User: The target is a DUF2267 domain-containing protein from Streptomyces: MTIRRESFQAHVQERGEYQTPQEAERAARVVLALLGAHLVGTVRAELAARLPETYALILLNPLQAAEPLPPERFVRATAAWIEGATEKTALWDIGAVLSTVAAAAGDVLTREVLLQLPPGYDLLFGHPQPT
The starting design is a 94-residue minibinder: SDDDEEDERLRRQAESFLRVLGAFASRARRALAEGDDEAFDLLMEILQAVLRIAEAELGAEGSETADELLEEVRETFDELYDALERERERRARQ

Here is the predicted structure of the unmutated complex.
Amino acid sequence: MTIRRESFQAHVQERGEYQTPQEAERAARVVLALLGAHLVGTVRAELAARLPETYALILLNPLQAAEPLPPERFVRATAAWIEGATEKTALWDIGAVLSTVAAAAGDVLTREVLLQLPPGYDLLFGHPQPT
Amino acid sequence: SDDDEEDERLRRQAESFLRVLGAFASRARRALAEGDDEAFDLLMEILQAVLRIAEAELGAEGSETADELLEEVRETFDELYDALERERERRARQ
């Protein structure tokens, strides 16, 4: 069962505490475009199948073959693509988007995604938790 | 053996692509039934994107098994895509 676009958008907006849906949408598009650059093959296709159509297509866009970025570089890249962002706010944006993606994908597929990524991305997929 | 493990891996990859194509095609059929032309157009683009990913993955292997599996994926894509286009045309004429 695929999450509807409106539900996905609402979850991202809620988790990121965004004042407008447009802010949540911008974060989702940037983070998913960058994530898609790091995934290949069946895992990317399977993840796309768990997402609403617009986000699925963003994830499936052909991207240059590149070394996957370590998590800190992923955060910096996200900050560079969002106008006015800092690394701190980008980290928050990443958490809002990727935790929503993880919920849509389920535990098994999320684990498969993490296996394609450098160490440390598990922290980017989690919503901040109390210590 | 290594060859048997490689063939099994390739078959699992193809099965995954076929499953994904089927899932998106089902979503496209629902979009037609609901009259959601925007979603249908996106889903048709998605089907083509999945095929291109499968071509990149299986086409790069260089083995007879991978070539046969890719052809199966292409044939399934063609069948699903053509059926969806025929259904869209049929509904537009009613």
């Amino acid at each position: 069962m695929t999450i509807r676009r409106e539900s996905f958008q609402a979850h991202v907006q809620e988790r990121g505490e965004y004042q407008t849906p447009q802010e949540a949408e911008r974060a989702a598009r940037v983070v998913l475009a960058l994530l898609g650059a790091h995934l290949v093959g069946t895992v990317r296709a399977e993840l796309a199948a768990r997402l609403p159509e617009t986000y699925a297509l963003i994830l499936l866009n052909p991207l240059q073959a590149a070394e996957p970025l370590p998590p800190e570089r992923f955060v910096r890249a996200t900050a560079a693509w969002i106008e006015g962002a800092t690394e701190k706010t980008a980290l928050w944006d990443i958490g809002a988007v990727l935790s929503t993606v993880a919920a849509a994908a389920g535990d098994v597929l999320t684990r498969e995604v993490l296996l394609q990524l450098p160490p440390g991305y598990d922290l980017l997929f989690g919503h901040p938790q109390p210590t | 053996s290594d060859d048997d493990e490689e063939d099994e891996r390739l078959r699992r990859q193809a099965e995954s692509f076929l499953r994904v194509l089927g899932a998106f095609a089902s979503r496209a059929r629902r979009a037609l039934a609901e009259g959601d032309d925007e979603a249908f157009d996106l889903l048709m683009e998605i089907l083509q994107a999945v095929l291109r990913i499968a071509e990149a993955e299986l086409g790069a292997e260089g083995s007879e098994t991978a070539d046969e599996l890719l052809e199966e994926v292409r044939e399934t894509f063609d069948e699903l895509y053509d059926a969806l286009e025929r259904e869209r045309e049929r509904r537009a004429r009613q």
How does it sit?

Advisor: All structures and binding effects here are computed, not measured. The binder lays two helices against a largely helical site. On helix 1, Phe17, Val20 and Phe24 cover small target residues, including Gly41, Ala45, Ala48 and Ala49, while Arg19 and Arg27 form salt bridges with target Glu46 and Glu53. Helix 2 runs past target Glu53, Leu57 and Leu60, with binder Ile46 touching each. The starting design is the current lead until a mutant beats it.

User: What is the expected effect on binding of the binder swaps Phe24→Met and Glu45→Tyr?

Advisor: They are expected to diminish it greatly. Phe24 rests on target Ala48, Ala49 and Ala56, and Glu45 on target Leu57, but the mutant has no reliable docking position. Flexible methionine may replace the flat ring poorly, though either swap could be responsible.

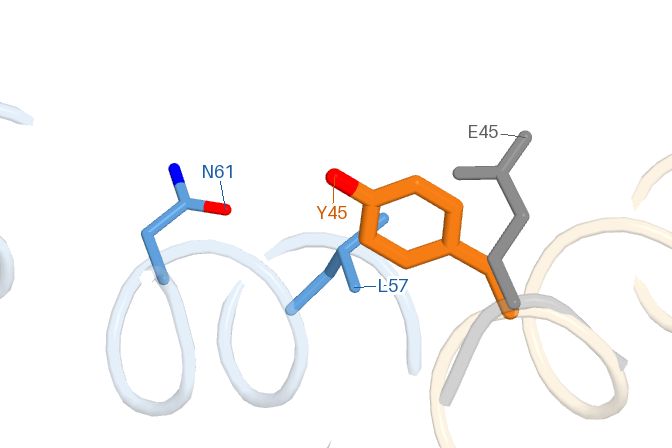
Glu45→Tyr, overlaid on the earlier pose near target Leu57 and Asn61, with the old side chain gray, the new one orange and target residues blue. Each close-up shows one of several predicted models, with close polar atoms joined by dashes; the description keeps to bonds found in a majority of the models.

User: Can Arg27→Phe with Glu57→Leu be regarded as beneficial?

Advisor: No, the pair is predicted to be highly detrimental. Arg27 hydrogen-bonds to the backbone of target Ala49 and Leu51 and pairs with target Glu53, while Glu57, on helix 2, touches target Gly41. The mutant cannot be placed with confidence. Phenylalanine lacks arginine's charge and hydrogen-bond donors, a plausible cause.

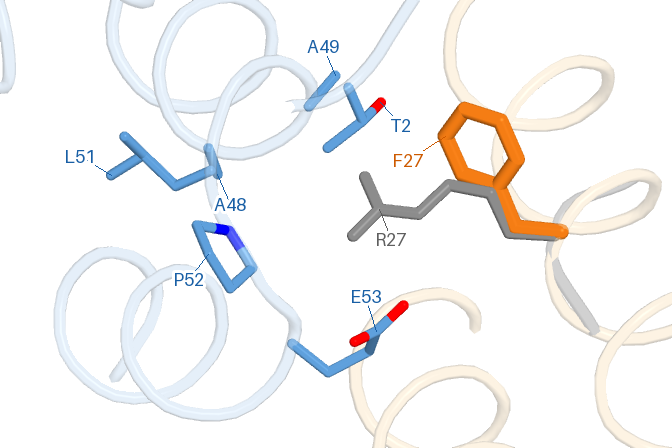
Arg27→Phe, overlaid on the earlier pose near target Thr2, Ala49, Leu51 and Glu53.

User: How does Val20→Leu with Glu45→Tyr stack up against the current lead?

Advisor: Far behind it in predicted binding. Leu20 still meets target Ala45 and Glu46, and Tyr45 still meets target Leu57. However, binder Gln13, Ser16 and Phe17 lose contacts with target Thr42, Glu46 and Gly41, respectively. The longer leucine may lift that end of helix 1, but the tyrosine could also contribute.

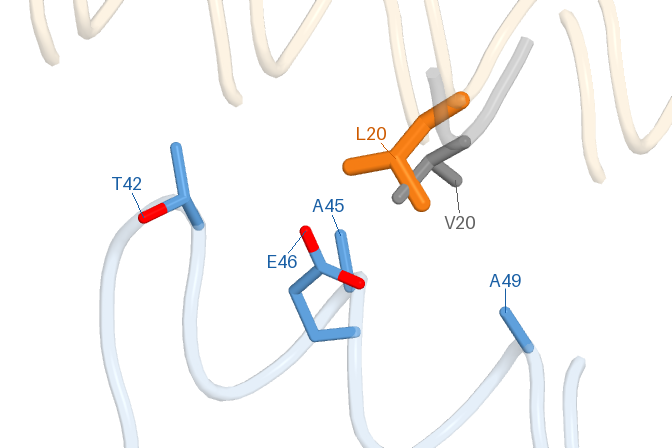
Val20→Leu beside target Thr42, Ala45, Glu46 and Ala49.

User: Does Phe24→Trp improve recognition of the target?

Advisor: No, predicted recognition worsens sharply. Where phenylalanine sits against the target's alanines, tryptophan leaves the model without a dependable binding arrangement. Its double ring is probably too bulky for this spot.

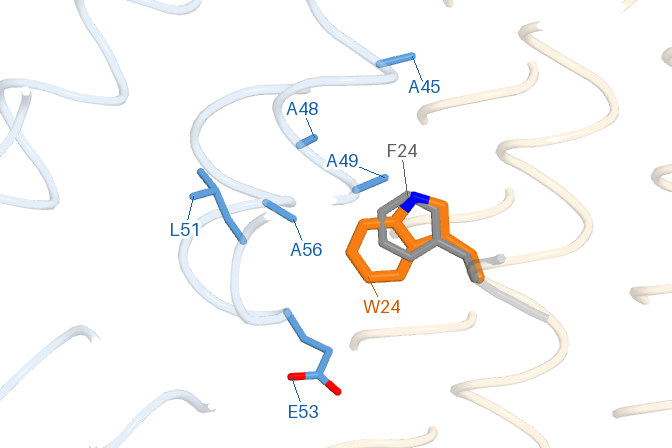
Phe24→Trp among target Ala45, Ala48, Ala49 and Ala56.

User: What should Ala49→Asp with Ile53→Phe, both on helix 2, do to binding?

Advisor: They are expected to diminish it greatly. Asp49 keeps the contact with target Leu60 and adds a hydrogen bond to target Asn61. Phe53 stays on target Gly41 and Arg44 but trades Leu60 for Ala45. A charge beside leucine or crowding by the ring might outweigh the new bond.

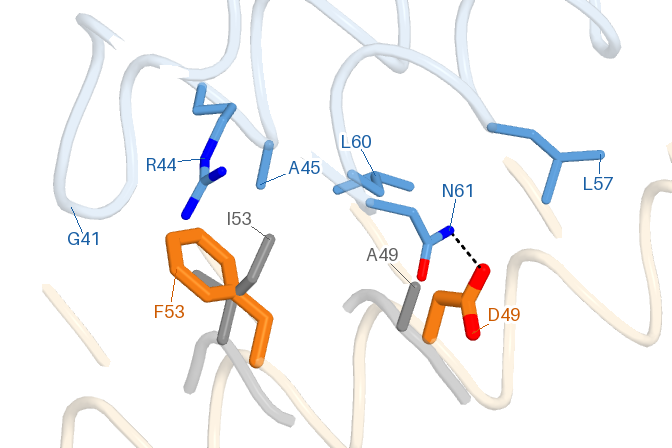
Ile53→Phe and Ala49→Asp near target Gly41, Arg44, Leu60 and Asn61.

User: Is Leu43→Tyr beneficial for engaging the target?

Advisor: No, it is predicted to be detrimental. Leu43 lies against target Glu53, and tyrosine adds a hydrogen bond to it. Binder Val20 also gains target Ala49, but binder Arg27 loses its salt bridge to Glu53. The hydroxyl may compete for the glutamate, displacing a more valuable partner.

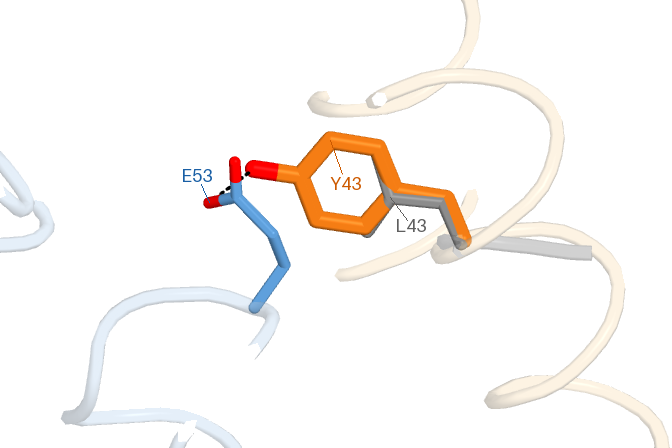
Leu43→Tyr beside target Glu53.

User: How does Phe17→Val with Arg91→Ala compare with the current lead?

Advisor: Ahead of it in predicted binding, so both swaps carry forward. Phe17 covers target Gly41, Thr42 and Ala45, whereas valine only grazes Thr42, and binder Ile53 loses target Leu60. Position 91, on helix 3, has no lasting target contact either way. The contacts don't explain the gain, and neither swap can be credited alone.

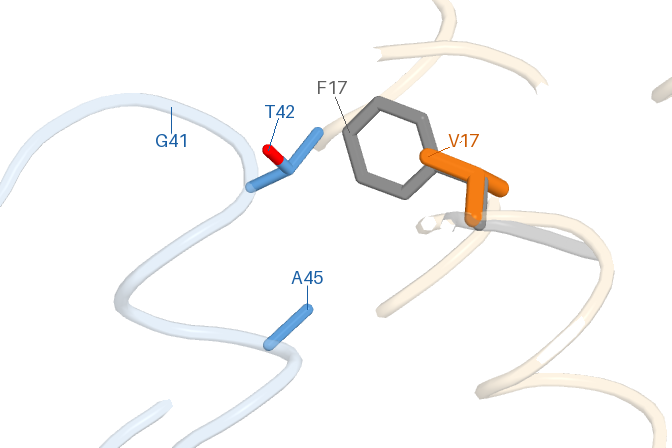
Phe17→Val near target Gly41, Thr42 and Ala45.

User: Does Leu42→Gln improve recognition?

Advisor: Yes, predicted recognition improves, and this mutant becomes the current lead. On helix 2, Leu42 lies against target Glu53 and Leu57. Glutamine keeps that packing and adds a hydrogen bond to target Thr54. Its amide tip probably suits this partly polar patch better.

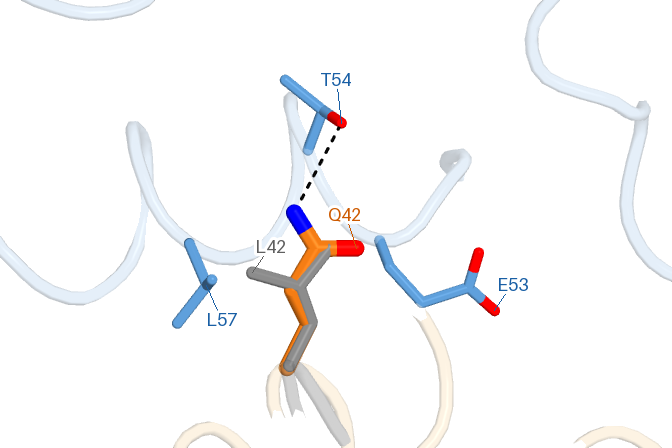
Leu42→Gln beside target Glu53, Thr54 and Leu57.

User: What is the expected effect of Arg27→Val with Glu57→Ala?

Advisor: They are expected to diminish binding greatly. In the current lead, Arg27 hydrogen-bonds to target Thr2 besides making its backbone bonds and salt bridge. Valine merely brushes target Thr2 and Glu53, and Ala57 falls away from target Gly41. Losing the polar network is the likelier cause.

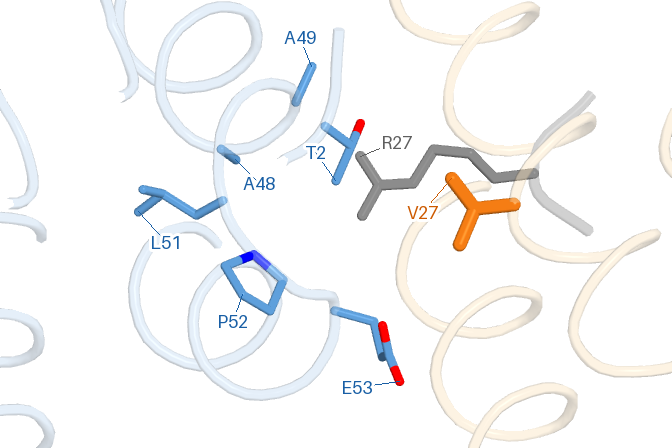
Arg27→Val near target Thr2, Ala49, Leu51 and Glu53.

User: Can Phe24→Leu with Leu43→Phe be regarded as beneficial?

Advisor: No, the pair is predicted to be detrimental. Leu24 gives up the ring's hold on target Ala48 and Ala49, while Phe43 stays against target Glu53. Binder Ile46 and Val50 gain target Ala56 and Ala45, respectively, but binder Val20 loses Ala45 and Arg27 loses its bond to target Thr2. The interface may be tilting toward helix 2.

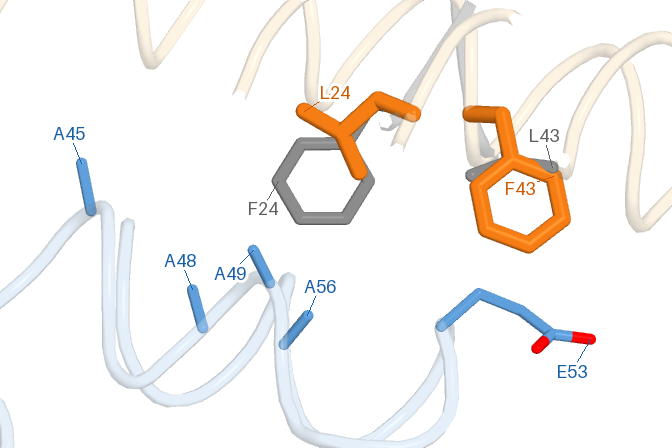
Phe24→Leu and Leu43→Phe near target Ala48, Ala49 and Glu53.

User: How does Arg27→His stack up against the current lead?

Advisor: Far behind it in predicted binding. Histidine keeps the hydrogen bond to target Thr2 but loses the backbone bonds and the salt bridge, and binder Ile53 slips off target Ala45. This single swap suggests that polarity is insufficient without arginine's reach and charge.

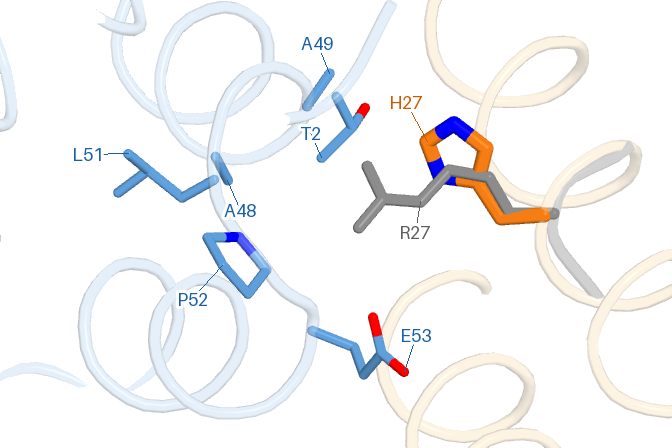
Arg27→His near target Thr2, Ala49, Leu51 and Glu53.

User: Does Arg19→Gln with Ile53→Val improve recognition?

Advisor: No, predicted recognition worsens. Arg19 only skims target Glu46 in the current lead, and glutamine has no stable contact. Ile53 spans target Gly41, Arg44 and Ala45, while valine retains just Gly41, and binder Ile46 loses target Leu60. Thinner packing along helix 2 may be the main cost.

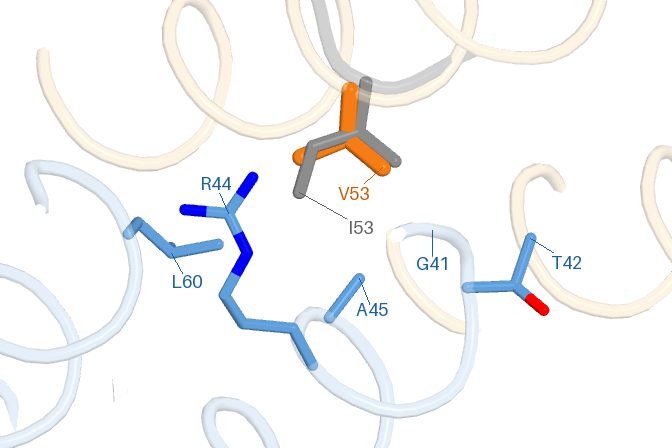
Ile53→Val near target Gly41, Arg44, Ala45 and Leu60.

User: What should Ile46→Phe do to binding?

Advisor: It is expected to diminish it. The ring keeps isoleucine's contacts with target Glu53, Leu57 and Leu60 and adds target Ala56, while binder Phe24 gains Leu60. But binder Gln13, Gln42 and Glu45 lose their packing against target Thr42, Glu53 and Leu57, respectively. Extra bulk in the middle may push the surrounding residues away.

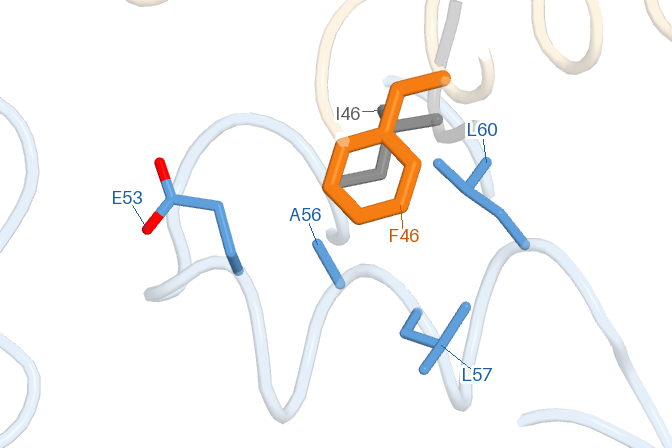
Ile46→Phe among target Glu53, Ala56, Leu57 and Leu60.

User: Is Arg27→Ala with Glu34→Asp beneficial?

Advisor: No, the pair is predicted to be highly detrimental. Alanine keeps none of arginine's contacts, and Asp34, farther along helix 1, drops a faint touch on target Arg4. The arginine probably matters more, in line with the other swaps there.

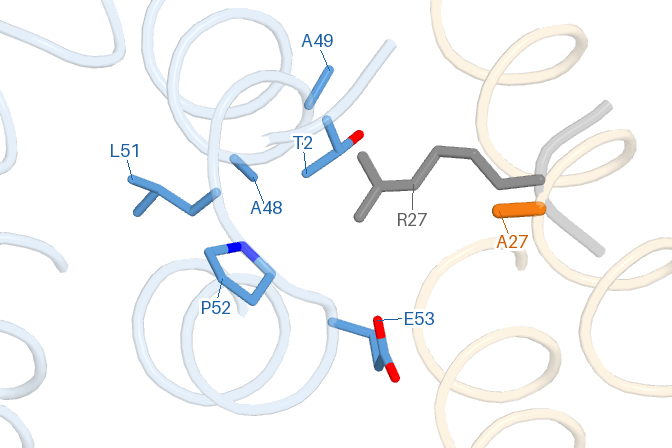
Arg27→Ala near target Thr2, Ala49, Leu51 and Glu53.

User: Where does Gln42→Tyr stand against the current lead?

Advisor: Behind it in predicted binding. Tyrosine lies against target Glu53, Thr54 and Leu57 but lacks glutamine's hydrogen bond to Thr54. Leucine lacks it too, which suggests that this bond is worth more here than added surface.

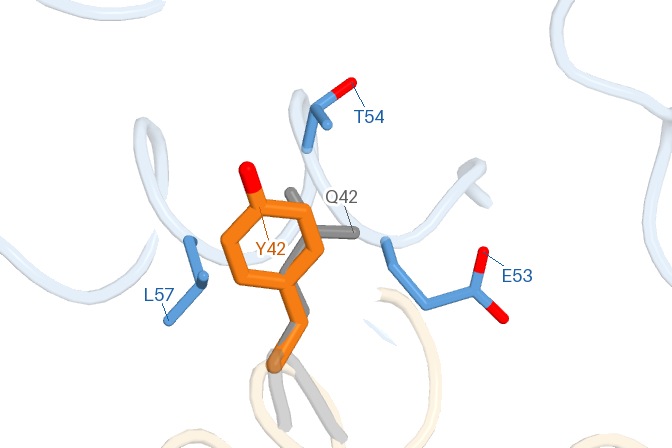
Gln42→Tyr beside target Glu53, Thr54 and Leu57.

User: Does Ile46→Asn with Ala49→Asp improve recognition?

Advisor: No, predicted recognition worsens sharply. Ile46 and Ala49 both cover target Leu60, and Ile46 also covers target Glu53 and Leu57, yet the mutant finds no convincing placement. Polar groups facing the leucines would probably shed water without gaining enough in return.

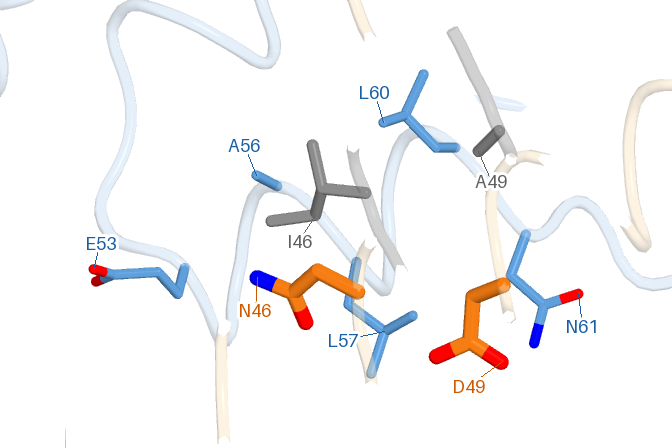
Ile46→Asn and Ala49→Asp near target Leu57, Leu60 and Asn61.

User: What is the expected effect of Arg30→Trp?

Advisor: It is expected to have essentially no effect, and the current lead stays. Arg30, on helix 1, touches target Met1, while tryptophan makes no persistent contact. That touch at the target's chain end seems to contribute little.

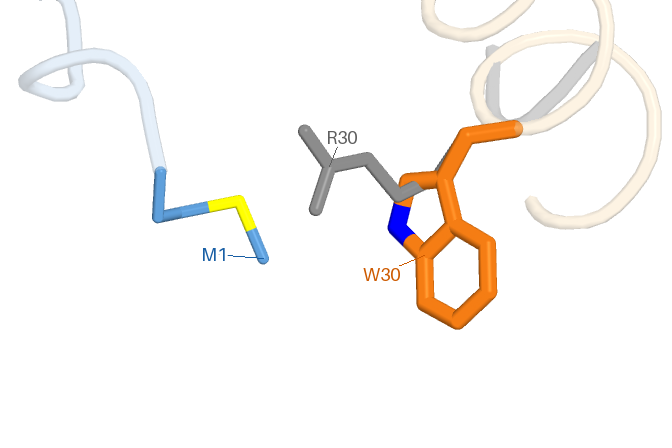
Arg30→Trp near target Met1.

User: Can Phe24→Pro with Leu43→Ile be regarded as beneficial?

Advisor: No, the pair is predicted to be highly detrimental. Ile43 still meets target Glu53, but proline loses target Ala48 and Ala49. Binder Val20 also leaves target Ala45, and binder Arg27 loses its backbone bonds. Proline lacks the amide hydrogen a helix needs, so it may distort helix 1.

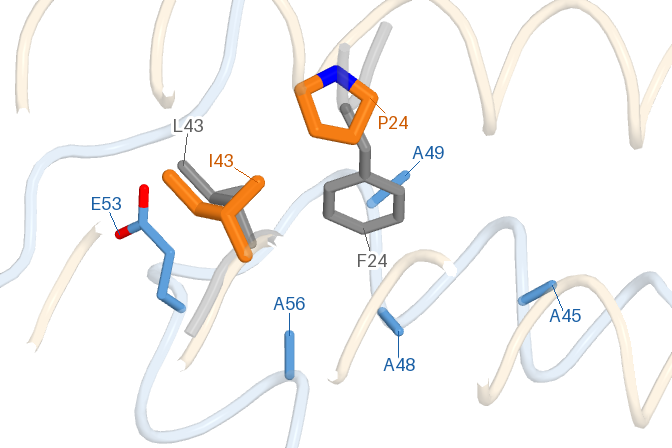
Phe24→Pro and Leu43→Ile near target Ala48, Ala49 and Glu53.

User: Which design is best overall?

Advisor: The one carrying Phe17→Val, Arg91→Ala and Leu42→Gln, which is predicted to bind better than the start and has a confidently modelled interface: SDDDEEDERLRRQAESVLRVLGAFASRARRALAEGDDEAFDQLMEILQAVLRIAEAELGAEGSETADELLEEVRETFDELYDALERERERAARQ

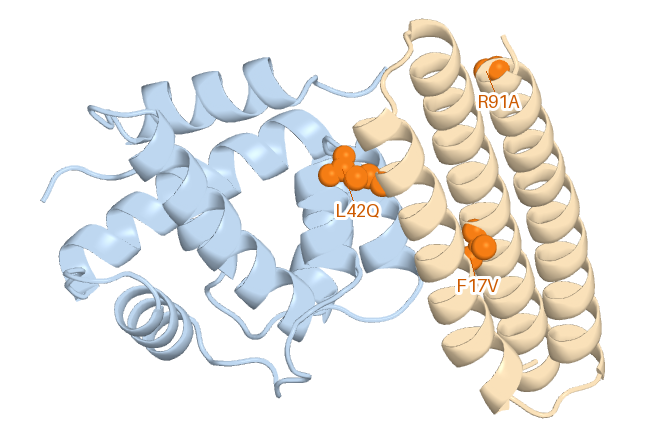
The final complex, with the target pale blue, the binder pale orange and the side chains changed from the start as orange spheres.

User: What does this target want from a binder?

Advisor: On helix 1, the predictions favor arginine at 27, reaching target Thr2, Glu53 and the backbone of Ala49 and Leu51. They favor phenylalanine at 24 over target Ala48 and Ala49, with a compact valine at 20. Position 17 needs no ring, at least alongside Arg91→Ala, and position 30 appears tolerant.

On helix 2, they favor glutamine at 42 to hydrogen-bond with target Thr54, and leucine at 43, which leaves target Glu53 available to the arginine. They also favor medium-sized hydrophobic side chains at 46 and 53, isoleucine in both cases, with a small alanine at 49 against target Leu60. The evidence for 20, 49 and 53 comes only from paired swaps.

The predictions argue against replacing binder Arg27 or Phe24, putting larger rings in the middle of the interface, facing the target's leucines with polar groups at 46 and 49, and gaining a hydrogen bond at the expense of the salt bridge to target Glu53.